# Refining a nanobody against a NifU-like protein

The target is a NifU-like protein from [Eubacterium] brachy, possibly just one domain of it, and the binder is a 126-residue nanobody.

Target sequence: MGETINNIKAILDQIRPFLQRDGGDIEFVEYIEDKKTVVVKLQGACSGCPGAQMTLKGVVENVMKEALPEDVQYVEAVAF

Starting nanobody: QVQLVESGGGLVQAGGSLRLSCAVSGRLSPNAVIGWFRQAPGKEREFVATIYWYVGRILYADSVKGRFTISRDTAKNMVFLQMNSLKIEDTALYYCAVDQDGDSSGDTSPSAFDYWGQGTQVTVSS

Predicted complex (target, then binder):
């Protein structure tokens, strides 16, 4: 549980520089273990383009599923 | 426990190309970074290129940008270095290495890497 959350946060930290170059950011909110879901908060420049937000969520989700296939299946973004 | 085996080195004329391969065996962490380093005779081991294994973020040394391309195949546990427009100065022993605890700041120092291969020799002749 704690190791899984640490791995999730580390992967997100590796992703942040891609987003920061475009004025965006991503933050860990929570991990819902029984639903294998990581909840994140998307920030910055991607707020004005719903298609970019869906693409970013899908990219992060695919990375998480490949890196942590037994622990993560979904990534969801919160509005605020 | 990670083992790395490099291949694809050899003798090539300046301006030519080579493709290096690195076979990775053992368990890679979710945060793993894999890199290519090189060591010319009488010099320190230097950073060439790194790739974050799952995230796919890539860093290159300035001396190889535009000429070298790092890539990986996560299904086959392979890392590659395509080297184009080779120069005599690229002559070196090329190492594949793994950092099992990669961070967001980028890993370009040999001291950050935990596991190393034996190296494959690249010799560029005029």
């Amino acid at each position: 549980m704690g190791e899984t959350i640490n791995n999730i946060k580390a992967i997100l930290d590796q992703i942040r520089p891609f987003l920061q170059r475009d004025g965006g950011d991503i933050e860990f909110v929570e991990y819902i273990e029984d639903k294998k879901t990581v909840v994140v908060k998307l920030q910055g420049a991607c707020s004005g383009c719903p298609g970019a937000q869906m693409t970013l969520k899908g990219v992060v989700e695919n990375v998480m599923k490949e890196a942590l296939p037994e622990d993560v299946q979904y990534v969801e973004a919160v509005a605020f | 426990q990670v083992q790395l085996v490099e291949s694809g080195g050899g003798l090539v004329q300046a301006g030519g190309s080579l493709r290096l391969s690195c076979a990775v065996s053992g368990r890679l962490s979710p945060n793993a970074v894999i890199g290519w380093f090189r060591q010319a005779p009488g010099k320190e081991r230097e950073f060439v290129a790194t790739i974050y294994w799952y995230v796919g973020r890539i860093l290159y040394a300035d001396s190889v940008k535009g000429r070298f391309t790092i890539s990986r195949d996560t299904a086959k546990n392979m890392v590659f270095l395509q080297m184009n427009s080779l120069k005599i100065e690229d002559t070196a022993l090329y190492y594949c290495a793994v950092d099992q605890d990669g961070d967001s700041s980028g890993d370009t120092s040999p001291s950050a890497f935990d596991y190393w291969g034996q190296g494959t020799q690249v010799t560029v002749s005029s």

The starting design rests against a mostly helical face of the target. In the nanobody's CDR1, Pro30 lies against target Asn7 and Leu68, and Asn31 forms a backbone hydrogen bond to target Gln14. In CDR2, Tyr52 touches target Gln14, Tyr54 covers target Glu66 and Ala67, and Val55 meets target Gln14, Ile15 and Phe18. Arg57 of the same loop leans on target Pro17 and Phe18, near the like charge of target Arg21.

From CDR3, Gly102 makes a backbone hydrogen bond to target Gln14, and Ser104 touches target Asp13. Framework residue Thr74 hydrogen-bonds to target Glu66.

All structures here are models, so every effect on binding is a prediction and not a measurement. Each trial changes the nanobody and is compared with the baseline, the best design up to that point. Residues are numbered sequentially along each chain, without an antibody numbering scheme.

## Trial 1: Tyr54Leu and Gly102Leu

This pair is predicted to diminish binding. The variant has no reliable modeled position on the target, so its new contacts are unknown. Leucine may cover target Glu66 and Ala67 less well than the broad ring of Tyr54. Adding a side chain at Gly102 could also disturb its backbone hydrogen bond to target Gln14. The starting design remains the baseline.

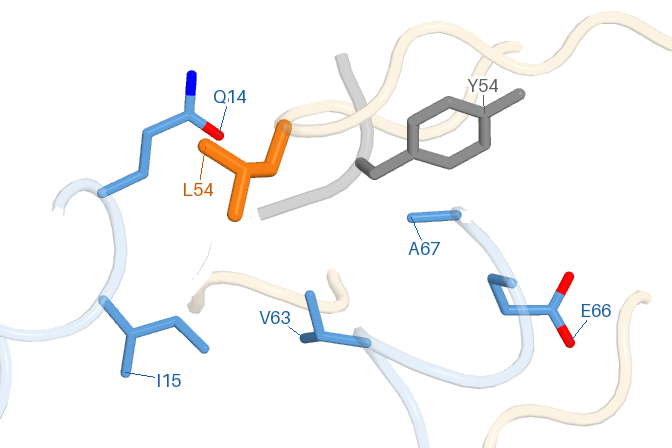
Tyr54Leu near target Val63, Glu66 and Ala67, with the old side chain gray, the new one orange and target residues blue, as in all close-ups. The close-ups each come from a single predicted structure, whose polar contacts are dashed; the text counts only contacts that most of the models share.

## Trial 2: Asn31Leu and Ser104Phe

Computed binding goes down with these two changes, and the model cannot place the nanobody with confidence. Both swap a polar side chain for a larger hydrophobic one. Asn31 holds a backbone hydrogen bond to target Gln14, while Ser104 sits against target Asp13, whose charge may be a poor match for a phenyl ring. Neither change is kept.

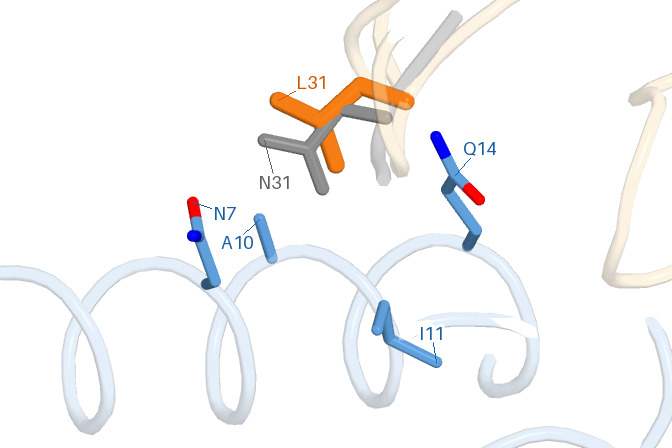
Asn31Leu beside target Asn7, Ala10, Ile11 and Gln14.

## Trial 3: Asn31Val and Gly106Asp

The calculation strongly favors this combination, which becomes the baseline. Val31 preserves the backbone hydrogen bond to target Gln14 and adds packing against target Ala10. Its neighbor Pro30 now reaches target Ala67 too.

A compact, branched hydrophobic side chain plausibly suits the small nonpolar surface of an alanine. Position 106 has no lasting target contact before or after, making valine the likelier contributor, although the two changes are not tested apart.

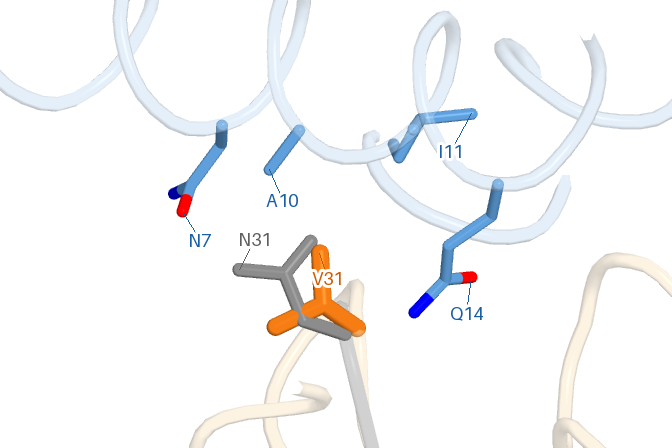
Asn31Val with target Asn7, Ala10, Ile11 and Gln14.

## Trial 4: Pro30Glu and Arg57Val

The variant is predicted to bind much worse and is set aside. In the baseline, Pro30 fits against target Asn7, Ala67 and Leu68, and Arg57 lies along target Pro17 and Phe18. Glutamate would bring charge to a largely nonpolar patch, and valine may be too short to replace the arginine. No dependable pose emerges to check either idea.

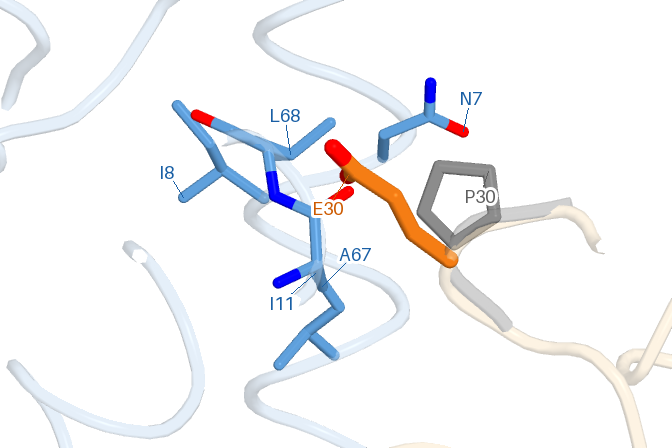
Pro30Glu near target Asn7, Ile11, Ala67 and Leu68, with the variant overlaid on the baseline pose.

## Trial 5: Pro30Met and Tyr54Lys

These changes are computed to be very unfavorable, so the baseline stands. The model finds no convincing binding arrangement. Methionine is hydrophobic but lacks the ring with which Pro30 restrains its loop. Lysine could in principle pair with target Glu66, yet it gives up the flat surface that Tyr54 lays over that residue and target Ala67.

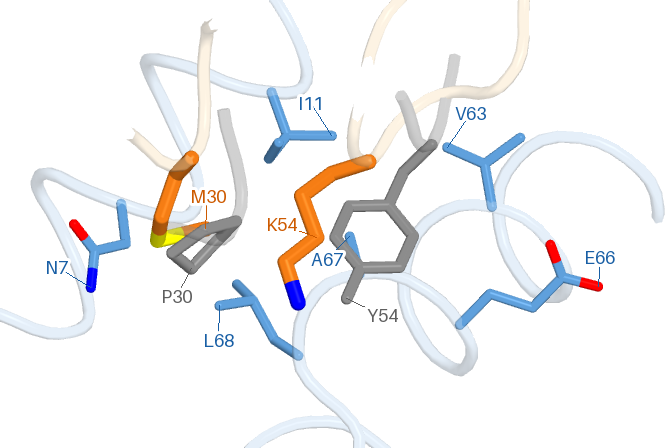
Pro30Met and Tyr54Lys with target Asn7, Glu66, Ala67 and Leu68.

## Trial 6: Tyr52Phe and Trp53Phe

Together these are predicted to boost binding, and both enter the baseline. Phe52 rests on target Gln14 just as the tyrosine did, suggesting that the hydroxyl is dispensable. Position 53 has no persistent target contact with either ring. The visible gain lies elsewhere, as nanobody Arg57 forms a hydrogen bond to the backbone of target Gln14. The trimmed rings may let CDR2 settle differently.

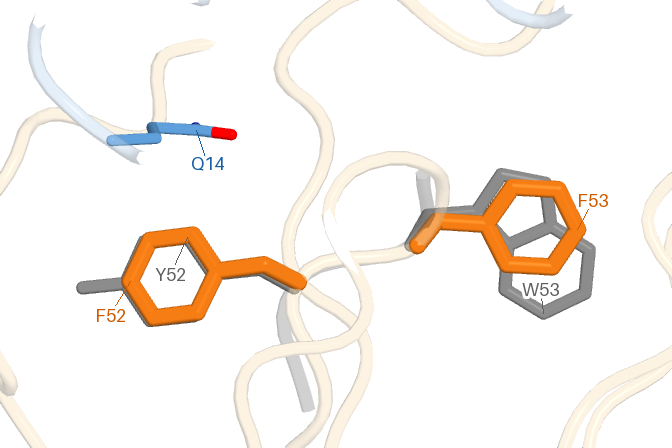
Tyr52Phe and Trp53Phe, shown with target Gln14.

## Trial 7: Ala32Ser and Val55Phe

The calculation disfavors this pair, and it is not carried forward. Position 32 stays out of steady contact, and Phe55 meets the same target residues as valine: Gln14, Ile15 and Phe18.

Around them the interface shifts. Nanobody Pro30 and Val31 gain target Ile11, and Phe52 gains target Phe18. However, Pro30 leaves target Ala67, and Arg57 loses both its hydrogen bond to target Gln14 and its contact with target Pro17. With arginine at 57, the larger ring may cost more than it adds, though the serine could also matter.

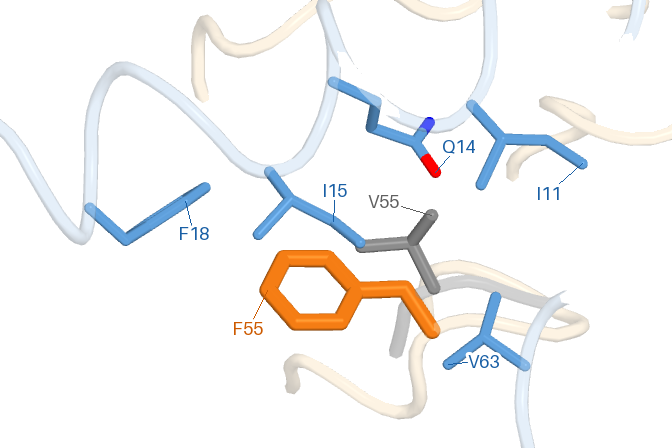
Val55Phe among target Ile11, Gln14, Ile15, Phe18 and Val63.

## Trial 8: Tyr54Arg and Arg57Glu

Computed binding drops sharply, and the baseline is retained. Arginine removes the aromatic ring over target Glu66 and Ala67. Glutamate removes the side chain that touches target Pro17 and Phe18 and hydrogen-bonds to the Gln14 backbone. The new charges look complementary to target Glu66 and Arg21, but the variant has no trustworthy pose, and either change could be responsible.

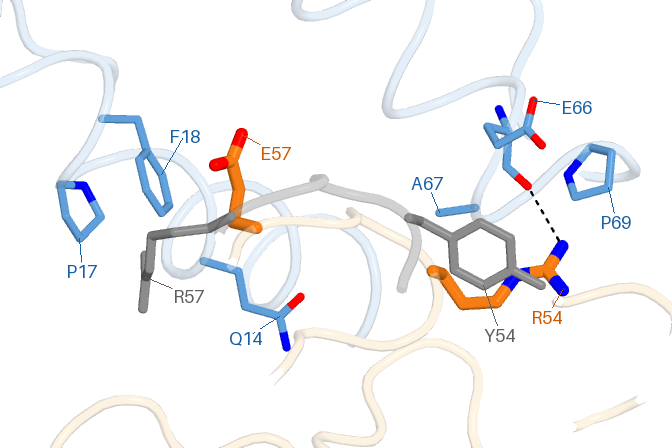
Tyr54Arg and Arg57Glu with target Gln14, Pro17, Phe18, Glu66 and Ala67.

## Trial 9: Tyr54Leu and Asp103Thr

This variant is strongly disfavored by the calculation and is dropped. Its placement on the target is unresolved. Nanobody Asp103 only grazes target Gln14, so threonine has little direct contact to disrupt. Leucine at 54 has now fared poorly with two different partners, suggesting that hydrophobicity alone cannot replace tyrosine against target Glu66 and Ala67.

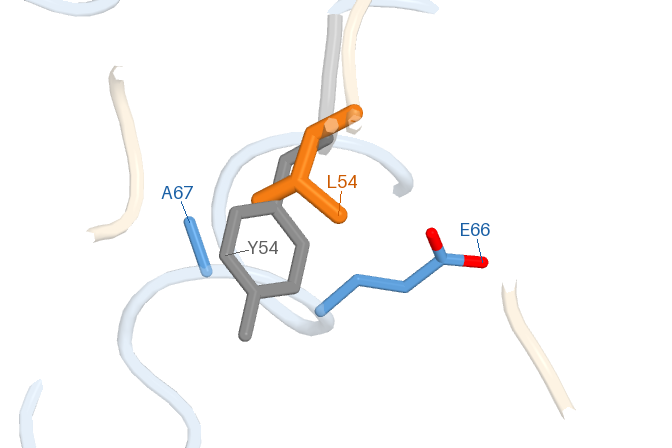
Tyr54Leu next to target Glu66 and Ala67.

## Trial 10: Pro30Ile and Asp103Met

A large fall in binding is predicted, leaving the baseline as it is. No credible complex is modeled. Isoleucine should suit the nonpolar target residues Ala67 and Leu68, so a loss at Pro30 would more likely reflect shape or backbone rigidity. Asp103 might also support the shape of CDR3 despite its marginal contact with target Gln14.

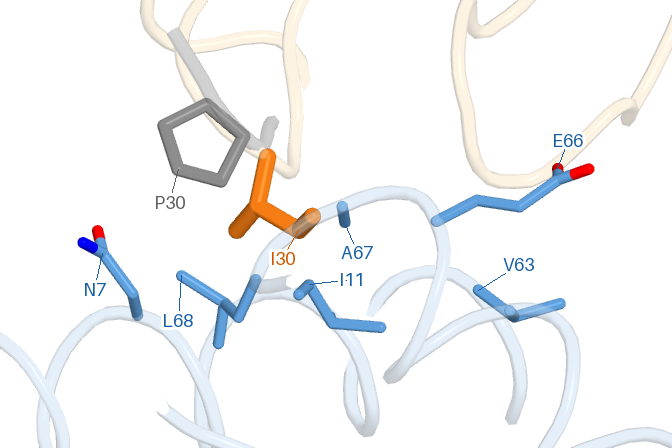
Pro30Ile near target Asn7, Ile11, Ala67 and Leu68, with the variant superimposed on the baseline pose.

## Trial 11: Tyr54Trp and Asp103Trp

The double tryptophan variant is predicted to bind far worse and is not adopted. Position 54 stays aromatic, but the bigger ring system may not fit where tyrosine meets target Glu66 and Ala67. At 103, a bulky group replaces a small acid at the fringe of target Gln14. With no reliable pose, crowding is only a guess.

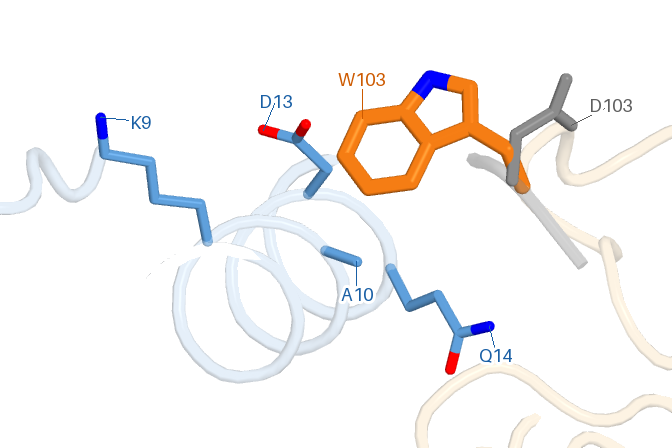
Asp103Trp near target Lys9, Ala10, Asp13 and Gln14, with the variant placed on the baseline pose.

## Trial 12: Tyr54Glu and Arg57Lys

This combination is computed to be highly unfavorable, and the baseline holds. The model fails to settle on a docking position. Glutamate at 54 would face the like charge of target Glu66. Lysine keeps the positive charge at 57, but may not reproduce arginine's hydrogen bond to the target Gln14 backbone or its fit along Pro17 and Phe18.

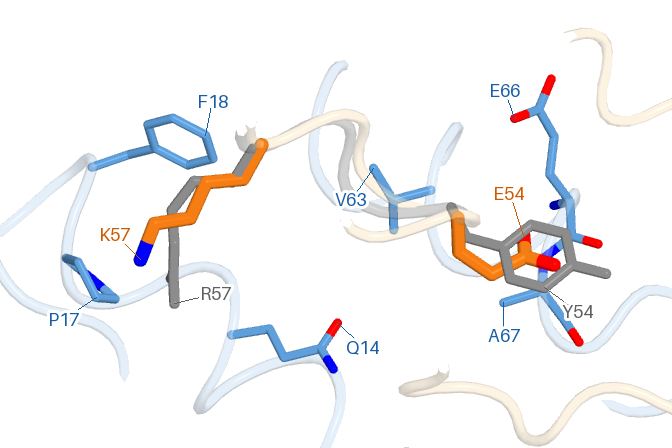
Tyr54Glu and Arg57Lys near target Gln14, Phe18 and Glu66, with the variant overlaid on the baseline pose.

## Trial 13: Val31Tyr and Phe52Tyr

Computed binding goes down, so Val31 and Phe52 stay. Tyr31 retains the backbone hydrogen bond and the contact with target Ala10, but trades packing on target Gln14 for Asn7. Tyr52 still touches target Gln14, and nanobody Pro30 picks up target Ile11.

Meanwhile, nanobody Arg57 loses target Pro17 and the hydrogen bond it gained when Phe52 arrived. The restored hydroxyl may be unhelpful, or the large ring at 31 may shift the nanobody.

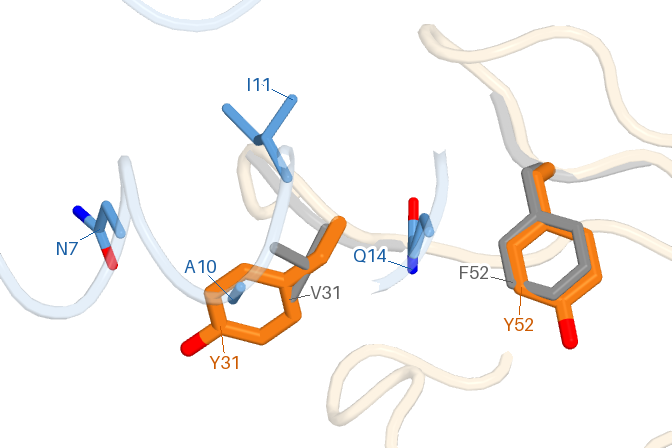
Val31Tyr and Phe52Tyr beside target Asn7, Ala10, Ile11 and Gln14.

## Trial 14: Val31Gly, Ala32Asp and Asp103Asn

These three changes are predicted to diminish binding greatly, and none is kept. The variant cannot be positioned confidently. Glycine removes the side chain that lies against target Ala10 and Gln14, and probably loosens CDR1. Ala32 and Asp103 have little or no target contact, so any effect of replacing them may act through loop structure.

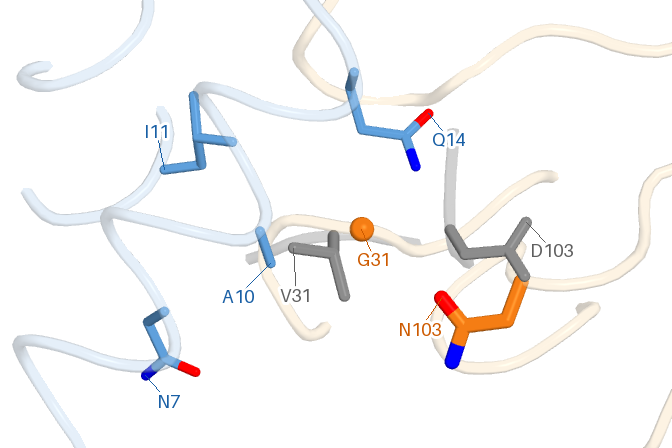
Val31Gly and Asp103Asn with target Asn7, Ala10, Ile11 and Gln14.

## Trial 15: Gly56Tyr and Ser104Ala

The pair is disfavored by the calculation, and the baseline continues. Gly56 only brushes target Phe18, and the tyrosine replacing it finds no stable partner. Ala104 loses the contact that serine makes with target Asp13. Nanobody Val31 gains target Ile11, but Arg57 slips off target Pro17. The added ring apparently offers nothing to offset these losses.

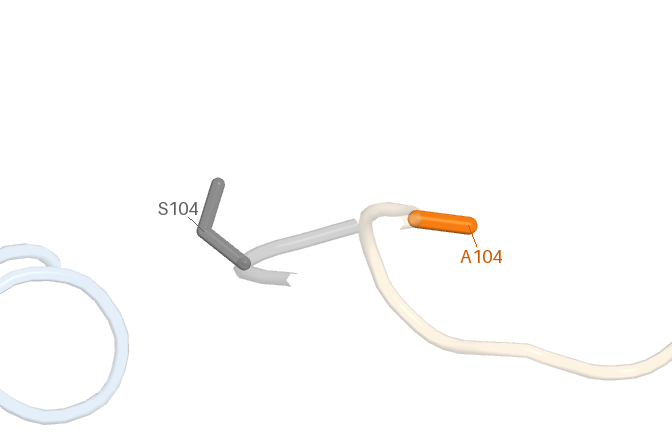
Ser104Ala, with the baseline nanobody overlaid on the new pose and no target residue near enough to draw.

## Trial 16: Val31Ile, Val55Phe and Arg57Glu

This variant is predicted to bind better and becomes the baseline. Ile31 keeps valine's interactions with target Ala10 and Gln14 and extends to target Ile11. Phe55 lies against target Ile15 and Phe18, no longer touching Gln14. Glu57 holds on to target Phe18 but gives up Pro17 and arginine's hydrogen bond. Nanobody Pro30 exchanges target Ala67 for Ile11, and Phe52 gains target Phe18.

Broader hydrophobic packing is a plausible explanation. Val55Phe and Arg57Glu each appeared earlier in a disfavored variant, so context seems to matter. Phe55 may fit better without an arginine to displace, and Glu57 now has Tyr54 intact. No single change can be credited.

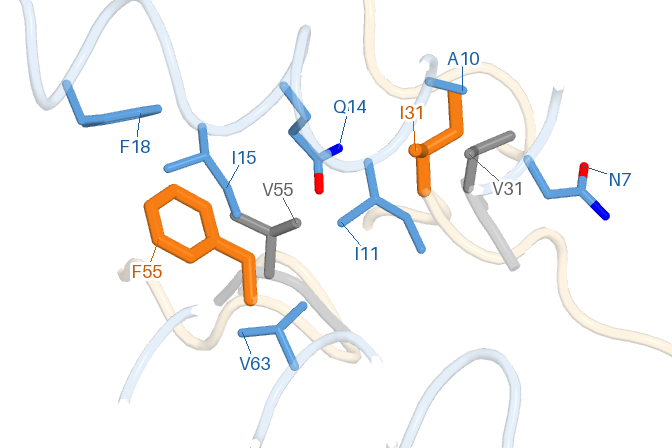
Val55Phe and Val31Ile among target Ala10, Ile11, Gln14, Ile15 and Phe18.

## Trial 17: Pro30Thr, Phe55Ile and Glu57Asp

Computed binding falls steeply, and the baseline is unchanged. The model yields no well-defined complex. Threonine puts a polar group where Pro30 meets target Asn7, Ile11 and Leu68. Isoleucine removes the ring against target Ile15 and Phe18, and aspartate shortens the reach toward Phe18. Both CDR1 and CDR2 may lose their grip.

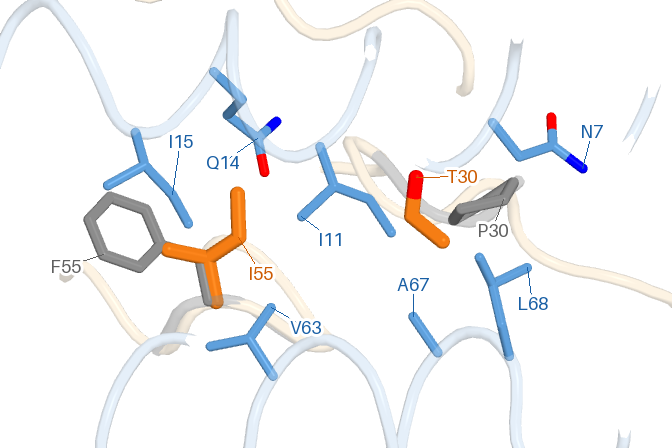
Pro30Thr and Phe55Ile near target Ile11, Ile15 and Leu68, with the variant superimposed on the baseline pose.

## Trial 18: Pro30Glu, Ile31Asp and Tyr54Trp

The calculation weighs heavily against these changes, and they are discarded. No binding mode can be assigned with confidence. Adjacent acids would replace the nonpolar side chains covering target Ala10, Ile11 and Leu68, where shedding water from a charge is probably costly. Tryptophan again displaces tyrosine from target Glu66 and Ala67.

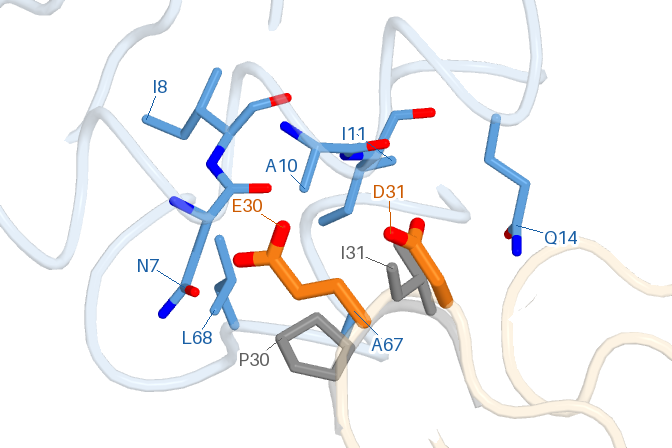
Ile31Asp and Pro30Glu near target Ala10, Ile11, Gln14 and Leu68, with the variant overlaid on the baseline pose.

## The resulting design

The best design overall comes from trial 16. It carries Asn31Ile, Tyr52Phe, Trp53Phe, Val55Phe, Arg57Glu and Gly106Asp. It is predicted to bind far better than the start, with moderate confidence in the modeled interface.

Final nanobody: QVQLVESGGGLVQAGGSLRLSCAVSGRLSPIAVIGWFRQAPGKEREFVATIFFYFGEILYADSVKGRFTISRDTAKNMVFLQMNSLKIEDTALYYCAVDQDGDSSDDTSPSAFDYWGQGTQVTVSS

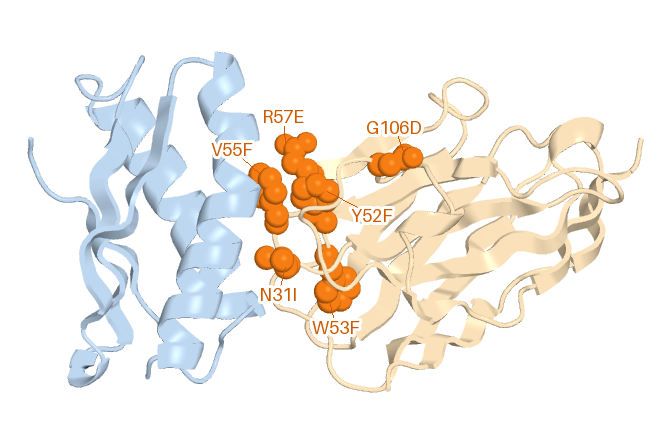
The whole final complex, with the target pale blue, the nanobody pale orange and side chains that differ from the start as orange spheres.

## What this target wants from a binder

The predictions favor nonpolar coverage of the target's helical face from Ala10 and Ile11 to Ile15 and Phe18. At nanobody position 31, they prefer valine or isoleucine, with the backbone hydrogen bond to target Gln14 preserved. Phenylalanines at 52 and 55 cover target Gln14, Ile15 and Phe18, though Phe55 is favored only in the company of Ile31 and Glu57.

The calculations also favor keeping Pro30 against target Ile11 and Leu68, and Tyr54 over target Glu66 and Ala67, with framework Thr74 hydrogen-bonded to Glu66. Every variant replacing Pro30 or Tyr54 loses a dependable pose, although each carries other changes too.

On the same combined evidence, the predictions argue against acids at 30 and 31, against glycine, leucine or tyrosine at 31, and against added bulk at 56 or at CDR3 positions 102 to 104. They give no support to trading these fitted nonpolar side chains for a possible charge pair.